# Side-chain swaps in a nanobody against a YdhG-like domain-containing protein

The target was a bacterial YdhG-like domain-containing protein: MERVPQSIDDYIVQFPPETQKILQQVRETIKQAAPQAKEVISYKMPAFKQKSILVYFAAYTKHIGFYPTGSGIEAFKQEFENFKWSKGAVQFPISQPMPLGLIARITKFRVEQDSIKK

The starting nanobody, numbered sequentially rather than by an antibody scheme: QVQLQESGGGLVQAGGSLRLSCTTSGFTDDDDAISWFRQAPGEEREFVGEIIIEIGLPRYADSVKGRFTISRDNAKNTFYLQMNSLKTEDTAVYYCARAYELEDDGGTFIYDPWGQGTQVTVSS

Predicted structure:
């Protein structure tokens, strides 16, 4: 039986130290951008939730996957010229400085969208 | 309400390929997934893979990684299971299902509804 991580900490500790540092930077950036959001695990990966899931993120061998949903991608896709991206996902290479400012702005956009739902 | 229908099953020789379709209607939640399962005679349903609808992120069971691919047709609300390098062990009825999480604090998923299933038979 495959184990679901119990927390974002539990997820992060399974990676190499350099990846752990990057994951903590991403996590902290999202936390500061969405101070009312709760840390959760959804689909076995880190996520931040208010009324709905705002963003997910995950580590892979060579990149961080950032998943702000389709609307987050649509609103910011012009800033993804140097990244691989798709309908609901963008990849940030671990070999480059993590674009924490962009992550924060996308997260704040998602907070605003979520706050006017229902 | 969500409705699902599989198609594309059939008989194929080992080493061959087959593409299954799951046509969907009625989705309202952005964080749902489409999951593929299979059931061989006398066995319980076995997870094959899934795709989270709004982020397009596929996940696969170890037994099919590298051979099966899940994708979506953006225009037609259809999800595909492309099965390559088929083995006789892949013989089963294949189902798609809507998957969603019950609560914030668990990894508990509910699969409801299910499609009716489509038979895949891989001959040696």
């Amino acid at each position: 039986m495959e184990r679901v991580p119990q927390s974002i900490d539990d997820y992060i500790v399974q990676f190499p130290p350099e990846t752990q540092k990057i994951l903590q930077q991403v996590r902290e950036t999202i936390k500061q951008a969405a101070p009312q959001a709760k840390e959760v695990i959804s689909y076995k990966m880190p996520a931040f939730k208010q009324k709905s899931i705002l963003v997910y993120f995950a580590a892979y061998t060579k990149h961080i996957g950032f998943y702000p949903t389709g609307s987050g991608i649509e609103a910011f896709k012009q800033e993804f010229e140097n990244f691989k991206w798709s309908k609901g996902a963008v990849q940030f290479p671990i070999s480059q400085p993590m674009p924490l400012g962009l992550i924060a702005r996308i997260t704040k956009f998602r907070v605003e969208q979520d706050s006017i739902k229902k | 309400q969500v409705q699902l229908q599989e198609s594309g099953g059939g008989l194929v020789q080992a080493g061959g390929s087959l593409r299954l379709s799951c046509t969907t209607s009625g989705f309202t939640d952005d964080d749902d997934a489409i999951s593929w399962f299979r059931q061989a005679p006398g066995e319980e349903r076995e997870f094959v893979g899934e795709i989270i609808i709004e982020i397009g992120l596929p996940r696969y069971a170890d037994s099919v990684k590298g051979r099966f691919t899940i994708s979506r047709d953006n225009a037609k609300n259809t999800f595909y299971l492309q099965m390559n390098s088929l083995k006789t062990e892949d013989t089963a009825v294949y189902y798609c299902a809507r998957a969603y999480e019950l609560e914030d604090d668990g990894g508990t998923f509910i699969y409801d509804p299910w499609g009716q299933g489509t038979q895949v038979t891989v001959s040696s």

All structures and changes in binding came from prediction, not from measurement.

Trial 1. The swap I55Q, in the binder's CDR2 loop, scored below the starting design, which remained the parent sequence. Ile55 had rested against the target's Tyr56, Tyr67 and Gly88, whereas the glutamine variant could not be placed reliably. A polar amide was probably a poor substitute for hydrocarbon beside those aromatic rings.

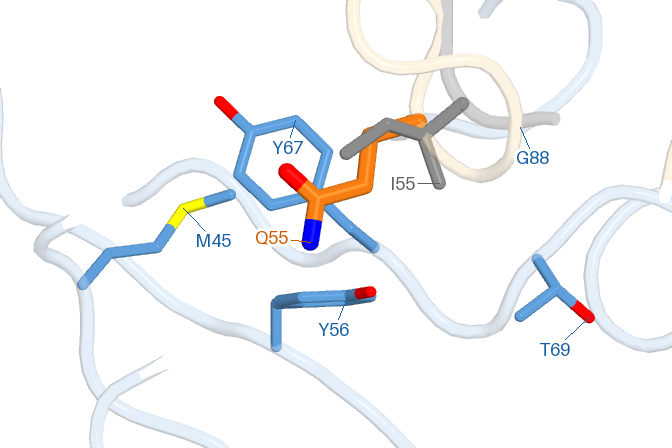
I55Q laid onto the earlier design's pose, with the old side chain gray, the new one orange, and target residues including Tyr56, Tyr67 and Gly88 blue. Only one of the repeated predictions is pictured each time, with dashes for its possible hydrogen bonds; the discussion ignores those that don't recur across predictions.

Trial 2. In CDR3, D104S scored about level with the parent sequence and was not kept. Asp104 had formed a salt bridge with the target's Lys38, while serine found no lasting partner. That charge pair apparently contributed little.

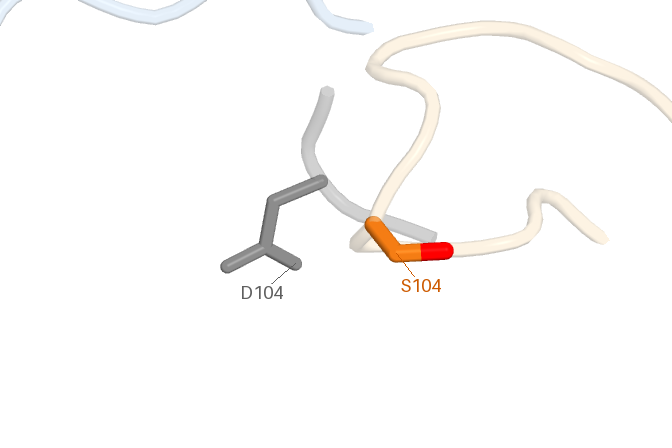
D104S, with the old binder laid onto the new pose and no target residue near enough to draw.

Trial 3. E54Y, in CDR2, was expected to hurt binding severely. Glu54 had only grazed the target's Thr69, Gly70 and Gly88, yet with tyrosine the binding arrangement became uncertain. The ring may have been too bulky, or the charge may have mattered; such light contacts did not settle the question.

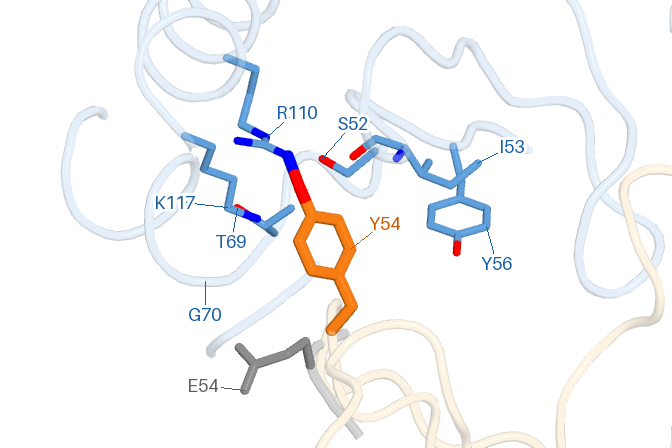
E54Y, shown with target residues including Tyr56, Thr69 and Gly70.

Trial 4. Shortening a CDR3 side chain with E101D gave a design that scored below the parent sequence. Glu101 had lain against the target's Ser42, hydrogen bonding to it and to the backbone of Tyr43. No dependable complex emerged with aspartate. Since the charge was unchanged, the likely problem was reach: aspartate is one methylene shorter.

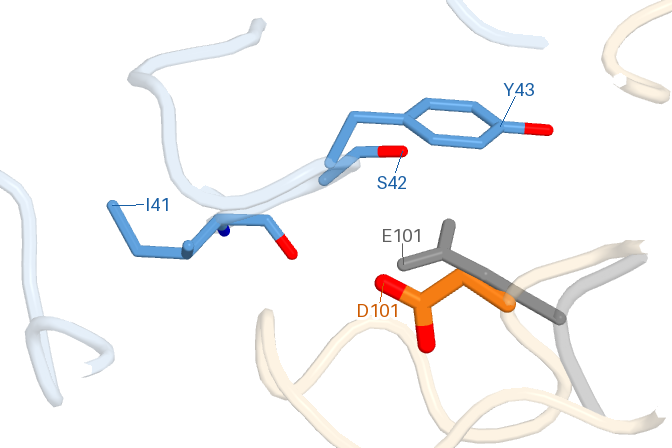
E101D beside the target's Ile41, Ser42 and Tyr43.

Trial 5. The CDR2 swap L57F scored far below the parent sequence. Leu57 had nestled against the target's Met45 and Tyr67, and the phenylalanine variant had no trustworthy placement. Both side chains are hydrophobic, so the size and flatness of the ring were the more plausible cause.

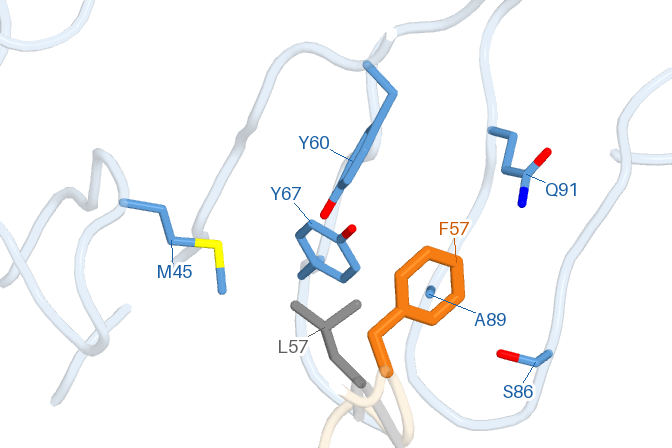
L57F among target residues including Met45, Tyr60 and Tyr67.

Trial 6. D31K, a charge reversal in CDR1, was expected to help binding and became part of the parent sequence. Both aspartate and lysine hydrogen bonded to the target's Tyr43 through their own backbone, so direct contacts did not explain the gain. A longer-range electrostatic effect was one possibility.

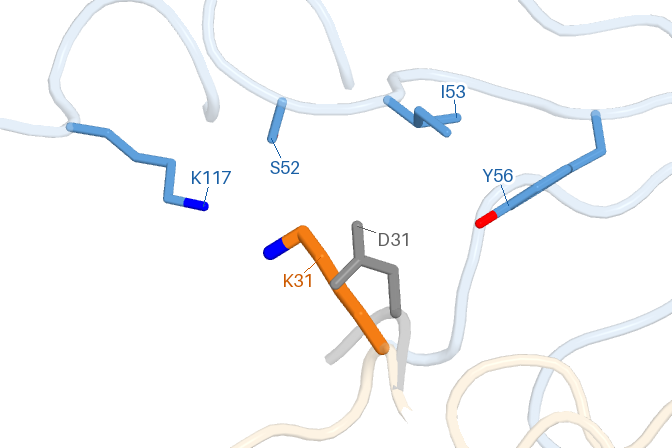
D31K with the target's Ser52, Ile53, Tyr56 and Lys117.

Trial 7. With E101N in CDR3, the design scored far below the new parent sequence. Glu101 had touched the target's Ser42 and Tyr43 and hydrogen bonded to both, but the asparagine variant could not be positioned with confidence. Asparagine shares aspartate's short reach and also lacks its charge, which suggested that this site favored a carboxylate held at glutamate's length.

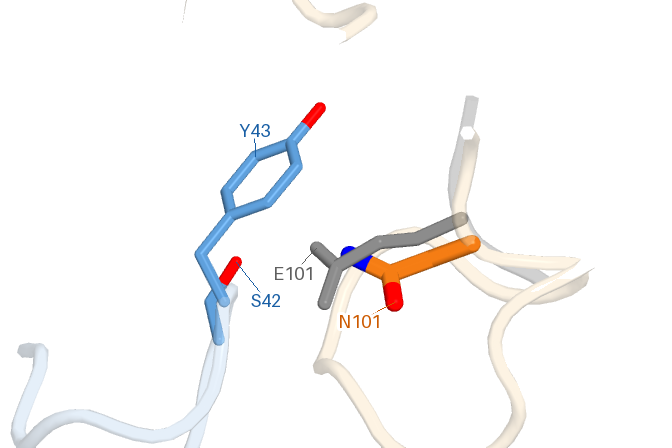
E101N next to the target's Ser42 and Tyr43.

Trial 8. G56D, in CDR2, scored above the parent sequence and was carried forward alongside D31K. Gly56 had made no consistent contact. Asp56 hydrogen bonded to the target's Ser86 and leaned against Lys87, while the binder's neighboring Ile55 gained contact with the target's Thr69. A small acidic side chain plausibly suited a loop offering both a hydrogen-bond partner and a positive charge, although no salt bridge appeared.

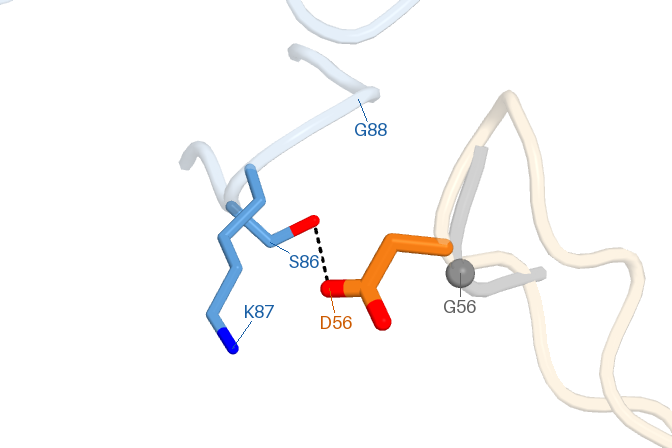
G56D alongside the target's Ser86, Lys87 and Gly88.

Trial 9. The conservative CDR2 swap I55L was expected to hurt. Leucine kept isoleucine's contacts with the target's Tyr56, Tyr67 and Thr69, and even added a backbone-to-backbone hydrogen bond with Gly88. Elsewhere, however, the binder's Leu57 lost the target's Met45, and the binder's Asn74 lost a hydrogen bond to the target's Lys87. Moving the side chain's branch point may have shifted the loop at its neighbors' expense.

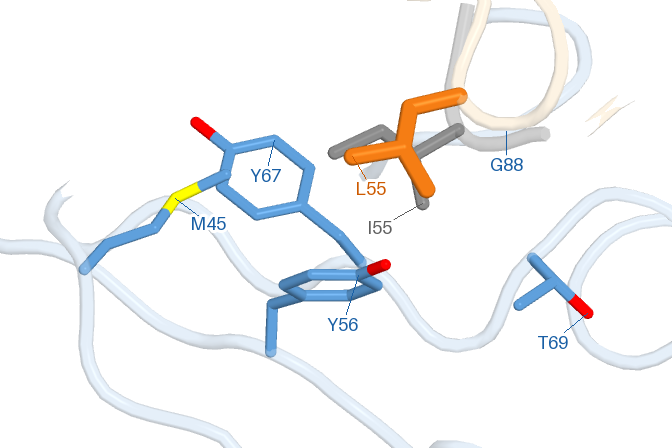
I55L with the target's Met45, Tyr56, Tyr67, Thr69 and Gly88.

Trial 10. F109W enlarged an aromatic residue in CDR3 and scored below the parent sequence. Tryptophan met the target's Tyr43, as phenylalanine had, but the binder's Ala33 and Arg59 stopped packing against that tyrosine, and its Leu57 parted from the target's Met45. The larger ring probably disturbed the close fit of several binder residues around Tyr43.

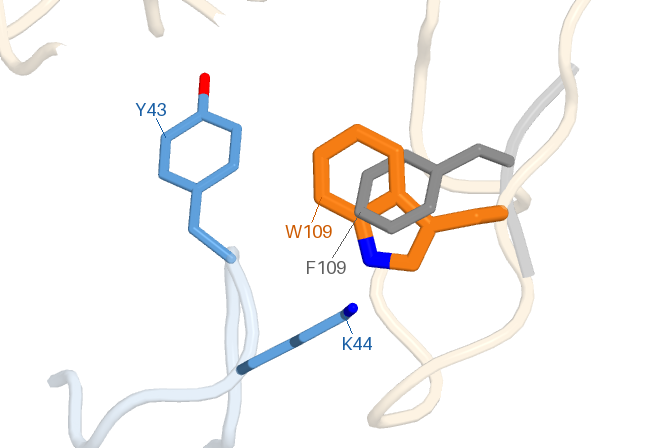
F109W beside the target's Tyr43 and Lys44.

Trial 11. Back in CDR2, L57Y was expected to hurt binding greatly. Tyrosine retained leucine's contact with the target's Tyr67 but exchanged Met45 for Tyr60, and the binder's Glu101 no longer rested on the target's Tyr43. Together with L57F, this suggested that an aromatic ring fitted poorly here, with or without a hydroxyl.

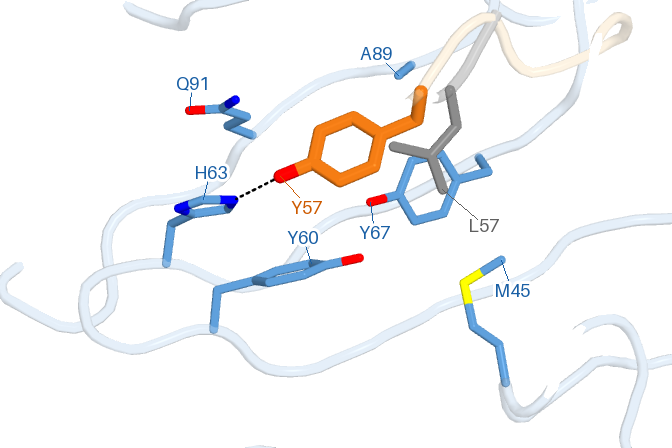
L57Y amid target residues including Met45, Tyr60, His63 and Tyr67.

Trial 12. K31F, in CDR1, made no appreciable difference to predicted binding, so lysine stayed. Phe31 lost the backbone hydrogen bond to the target's Tyr43 and formed no stable contact in its place. The binder's Asp32 instead hydrogen bonded to and packed against Tyr43, and its Gly106 gained a backbone hydrogen bond with the target's Lys44. Meanwhile, the binder's Ala33, Ile55 and Leu57 lost packing with the target's Tyr43, Thr69 and Met45, respectively. Since a neutral residue did about as well as lysine, the earlier gain may have come from removing aspartate, though the rearranged contacts blurred the comparison.

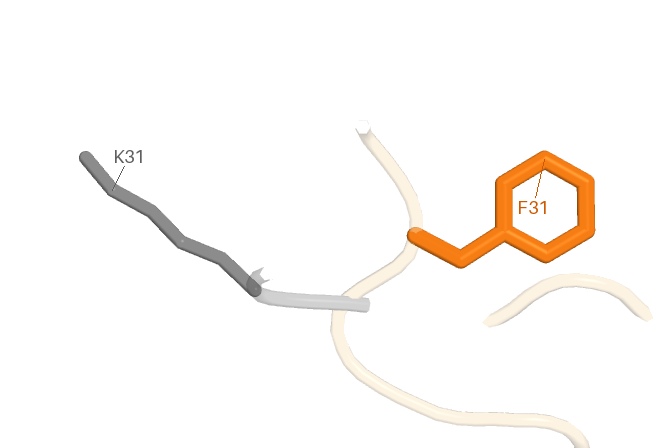
K31F, with the old binder superimposed on the new pose and no target residue within drawing range.

Trial 13. The design carrying R59W in CDR2 scored below the parent sequence. Arg59 had lain against the target's Tyr43 and hydrogen bonded to its backbone, whereas tryptophan merely brushed Lys44. Arginine offers a long, flexible stem tipped with hydrogen-bond donors, a combination that the rigid indole apparently could not reproduce.

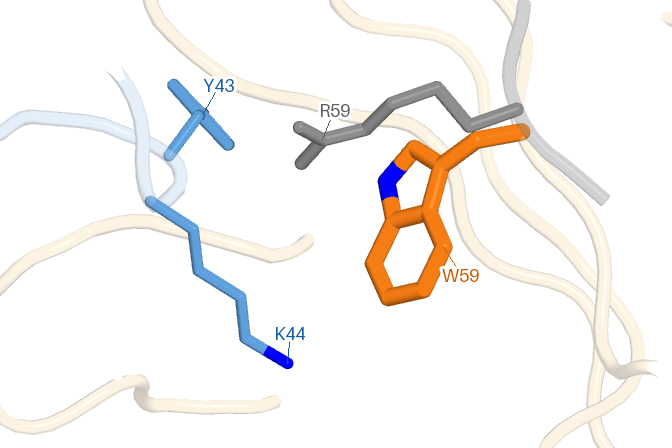
R59W near the target's Tyr43 and Lys44.

Trial 14. A99E, in CDR3, scored above the parent sequence and joined D31K and G56D. Like alanine, glutamate made only glancing contact with the target's Tyr43. The binder's Phe109 gained packing against the target's Lys44, while its Glu101 lost packing against Tyr43. These contacts offered no clear explanation, although an indirect effect on the shape of CDR3 was possible.

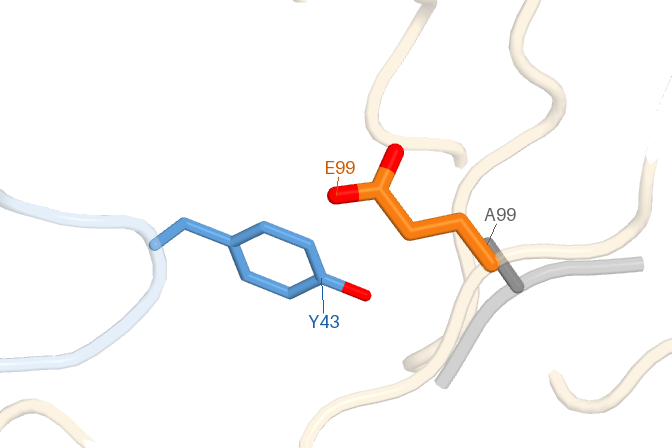
A99E with the target's Tyr43.

Trial 15. I55N, in CDR2, scored far below the updated parent sequence. Isoleucine had sat against the target's Tyr56, Tyr67 and Thr69, and with asparagine no reliable binding arrangement was found. Taken with glutamine and leucine, the result suggested that this patch favored both a hydrophobic side chain and isoleucine's particular shape.

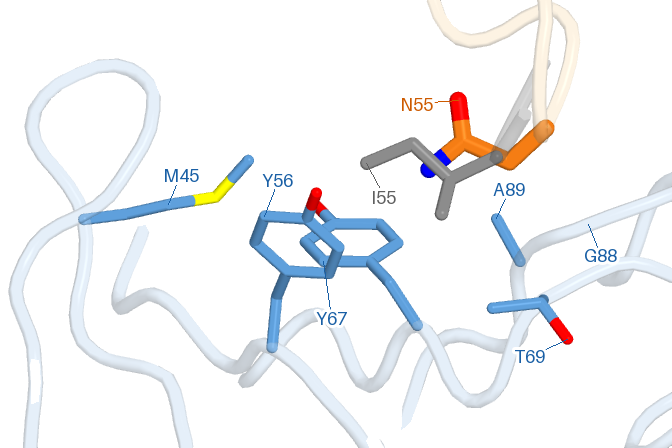
I55N laid onto the earlier design's pose, with target residues including Tyr56, Tyr67 and Thr69.

Trial 16. The CDR3 swap G106Y was expected to hurt binding. Gly106 had skimmed the target's Val4, and tyrosine found no steady partner. The binder's Glu101 regained packing against the target's Tyr43, but its Asp56 lost the hydrogen bond to the target's Ser86. Glycine may have allowed a loop conformation that tyrosine could not easily adopt.

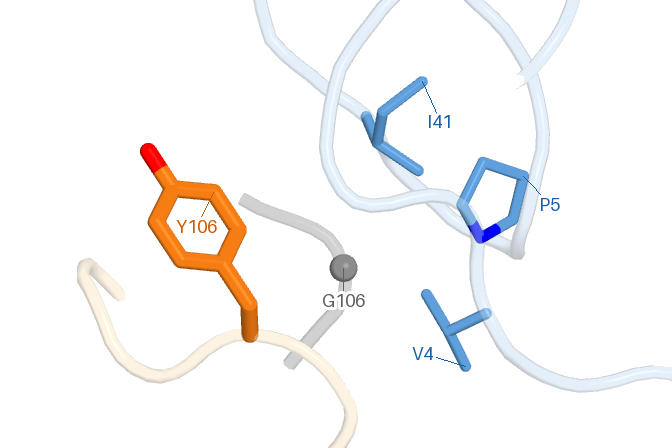
G106Y with the target's Val4, Pro5 and Ile41.

Trial 17. R59F, in CDR2, scored far below the parent sequence. Phenylalanine settled against the target's Met45, giving up arginine's packing and hydrogen bond with Tyr43, and the binder's Asp56 again lost its bond to the target's Ser86. As with tryptophan, aromatic surface seemed unable to compensate for leaving Tyr43.

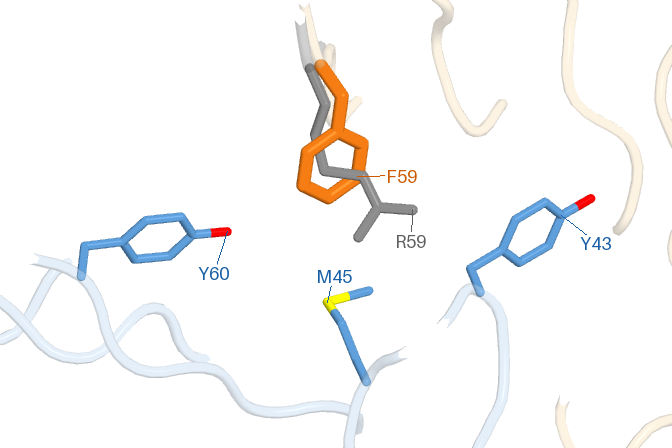
R59F among the target's Tyr43, Met45 and Tyr60.

The best design overall carried D31K/G56D/A99E and scored far above the start, with a confidently predicted interface: QVQLQESGGGLVQAGGSLRLSCTTSGFTDDKDAISWFRQAPGEEREFVGEIIIEIDLPRYADSVKGRFTISRDNAKNTFYLQMNSLKTEDTAVYYCAREYELEDDGGTFIYDPWGQGTQVTVSS

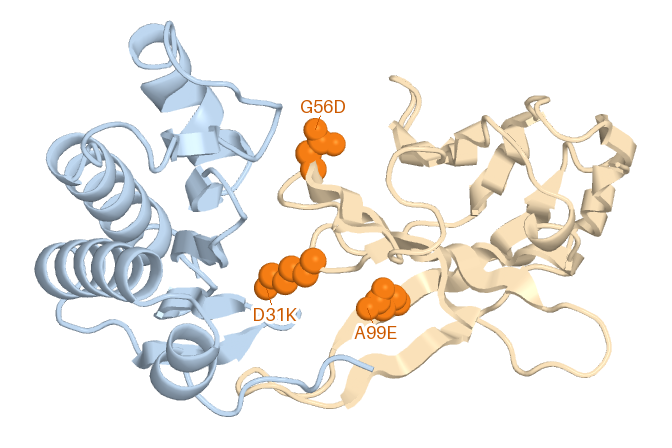
The whole final complex, with the target pale blue, the binder pale orange, and the D31K/G56D/A99E side chains as orange spheres.

The predictions favored a binder that surrounded the target's Tyr43 with all three CDRs. The binder's Lys31 and Ala33 supplied backbone hydrogen bonds, while Ala33, Ile52, Arg59 and Phe109 packed around the tyrosine. Long, charged side chains reached its backbone: arginine at binder position 59, and glutamate at 101, which also hydrogen bonded to the target's Ser42.

On the target patch formed by Met45, Tyr56, Tyr67 and Thr69, the predictions favored branched aliphatic side chains from CDR2, specifically isoleucine at 55 and leucine at 57. Between them, aspartate at 56 engaged the target's Ser86 and Lys87. Glutamate at binder position 99 and replacing aspartate at 31 were also favored, for less clear reasons, while the salt bridge from 104 appeared dispensable when tested in the starting design.

The binder swaps to avoid, by these predictions, were amides or leucine at 55, shorter side chains at 101, and added aromatic bulk at 54, 57, 59, 106 or 109. Matching the target's shape and hydrogen-bonding distances was expected to serve a binder better than adding larger rings.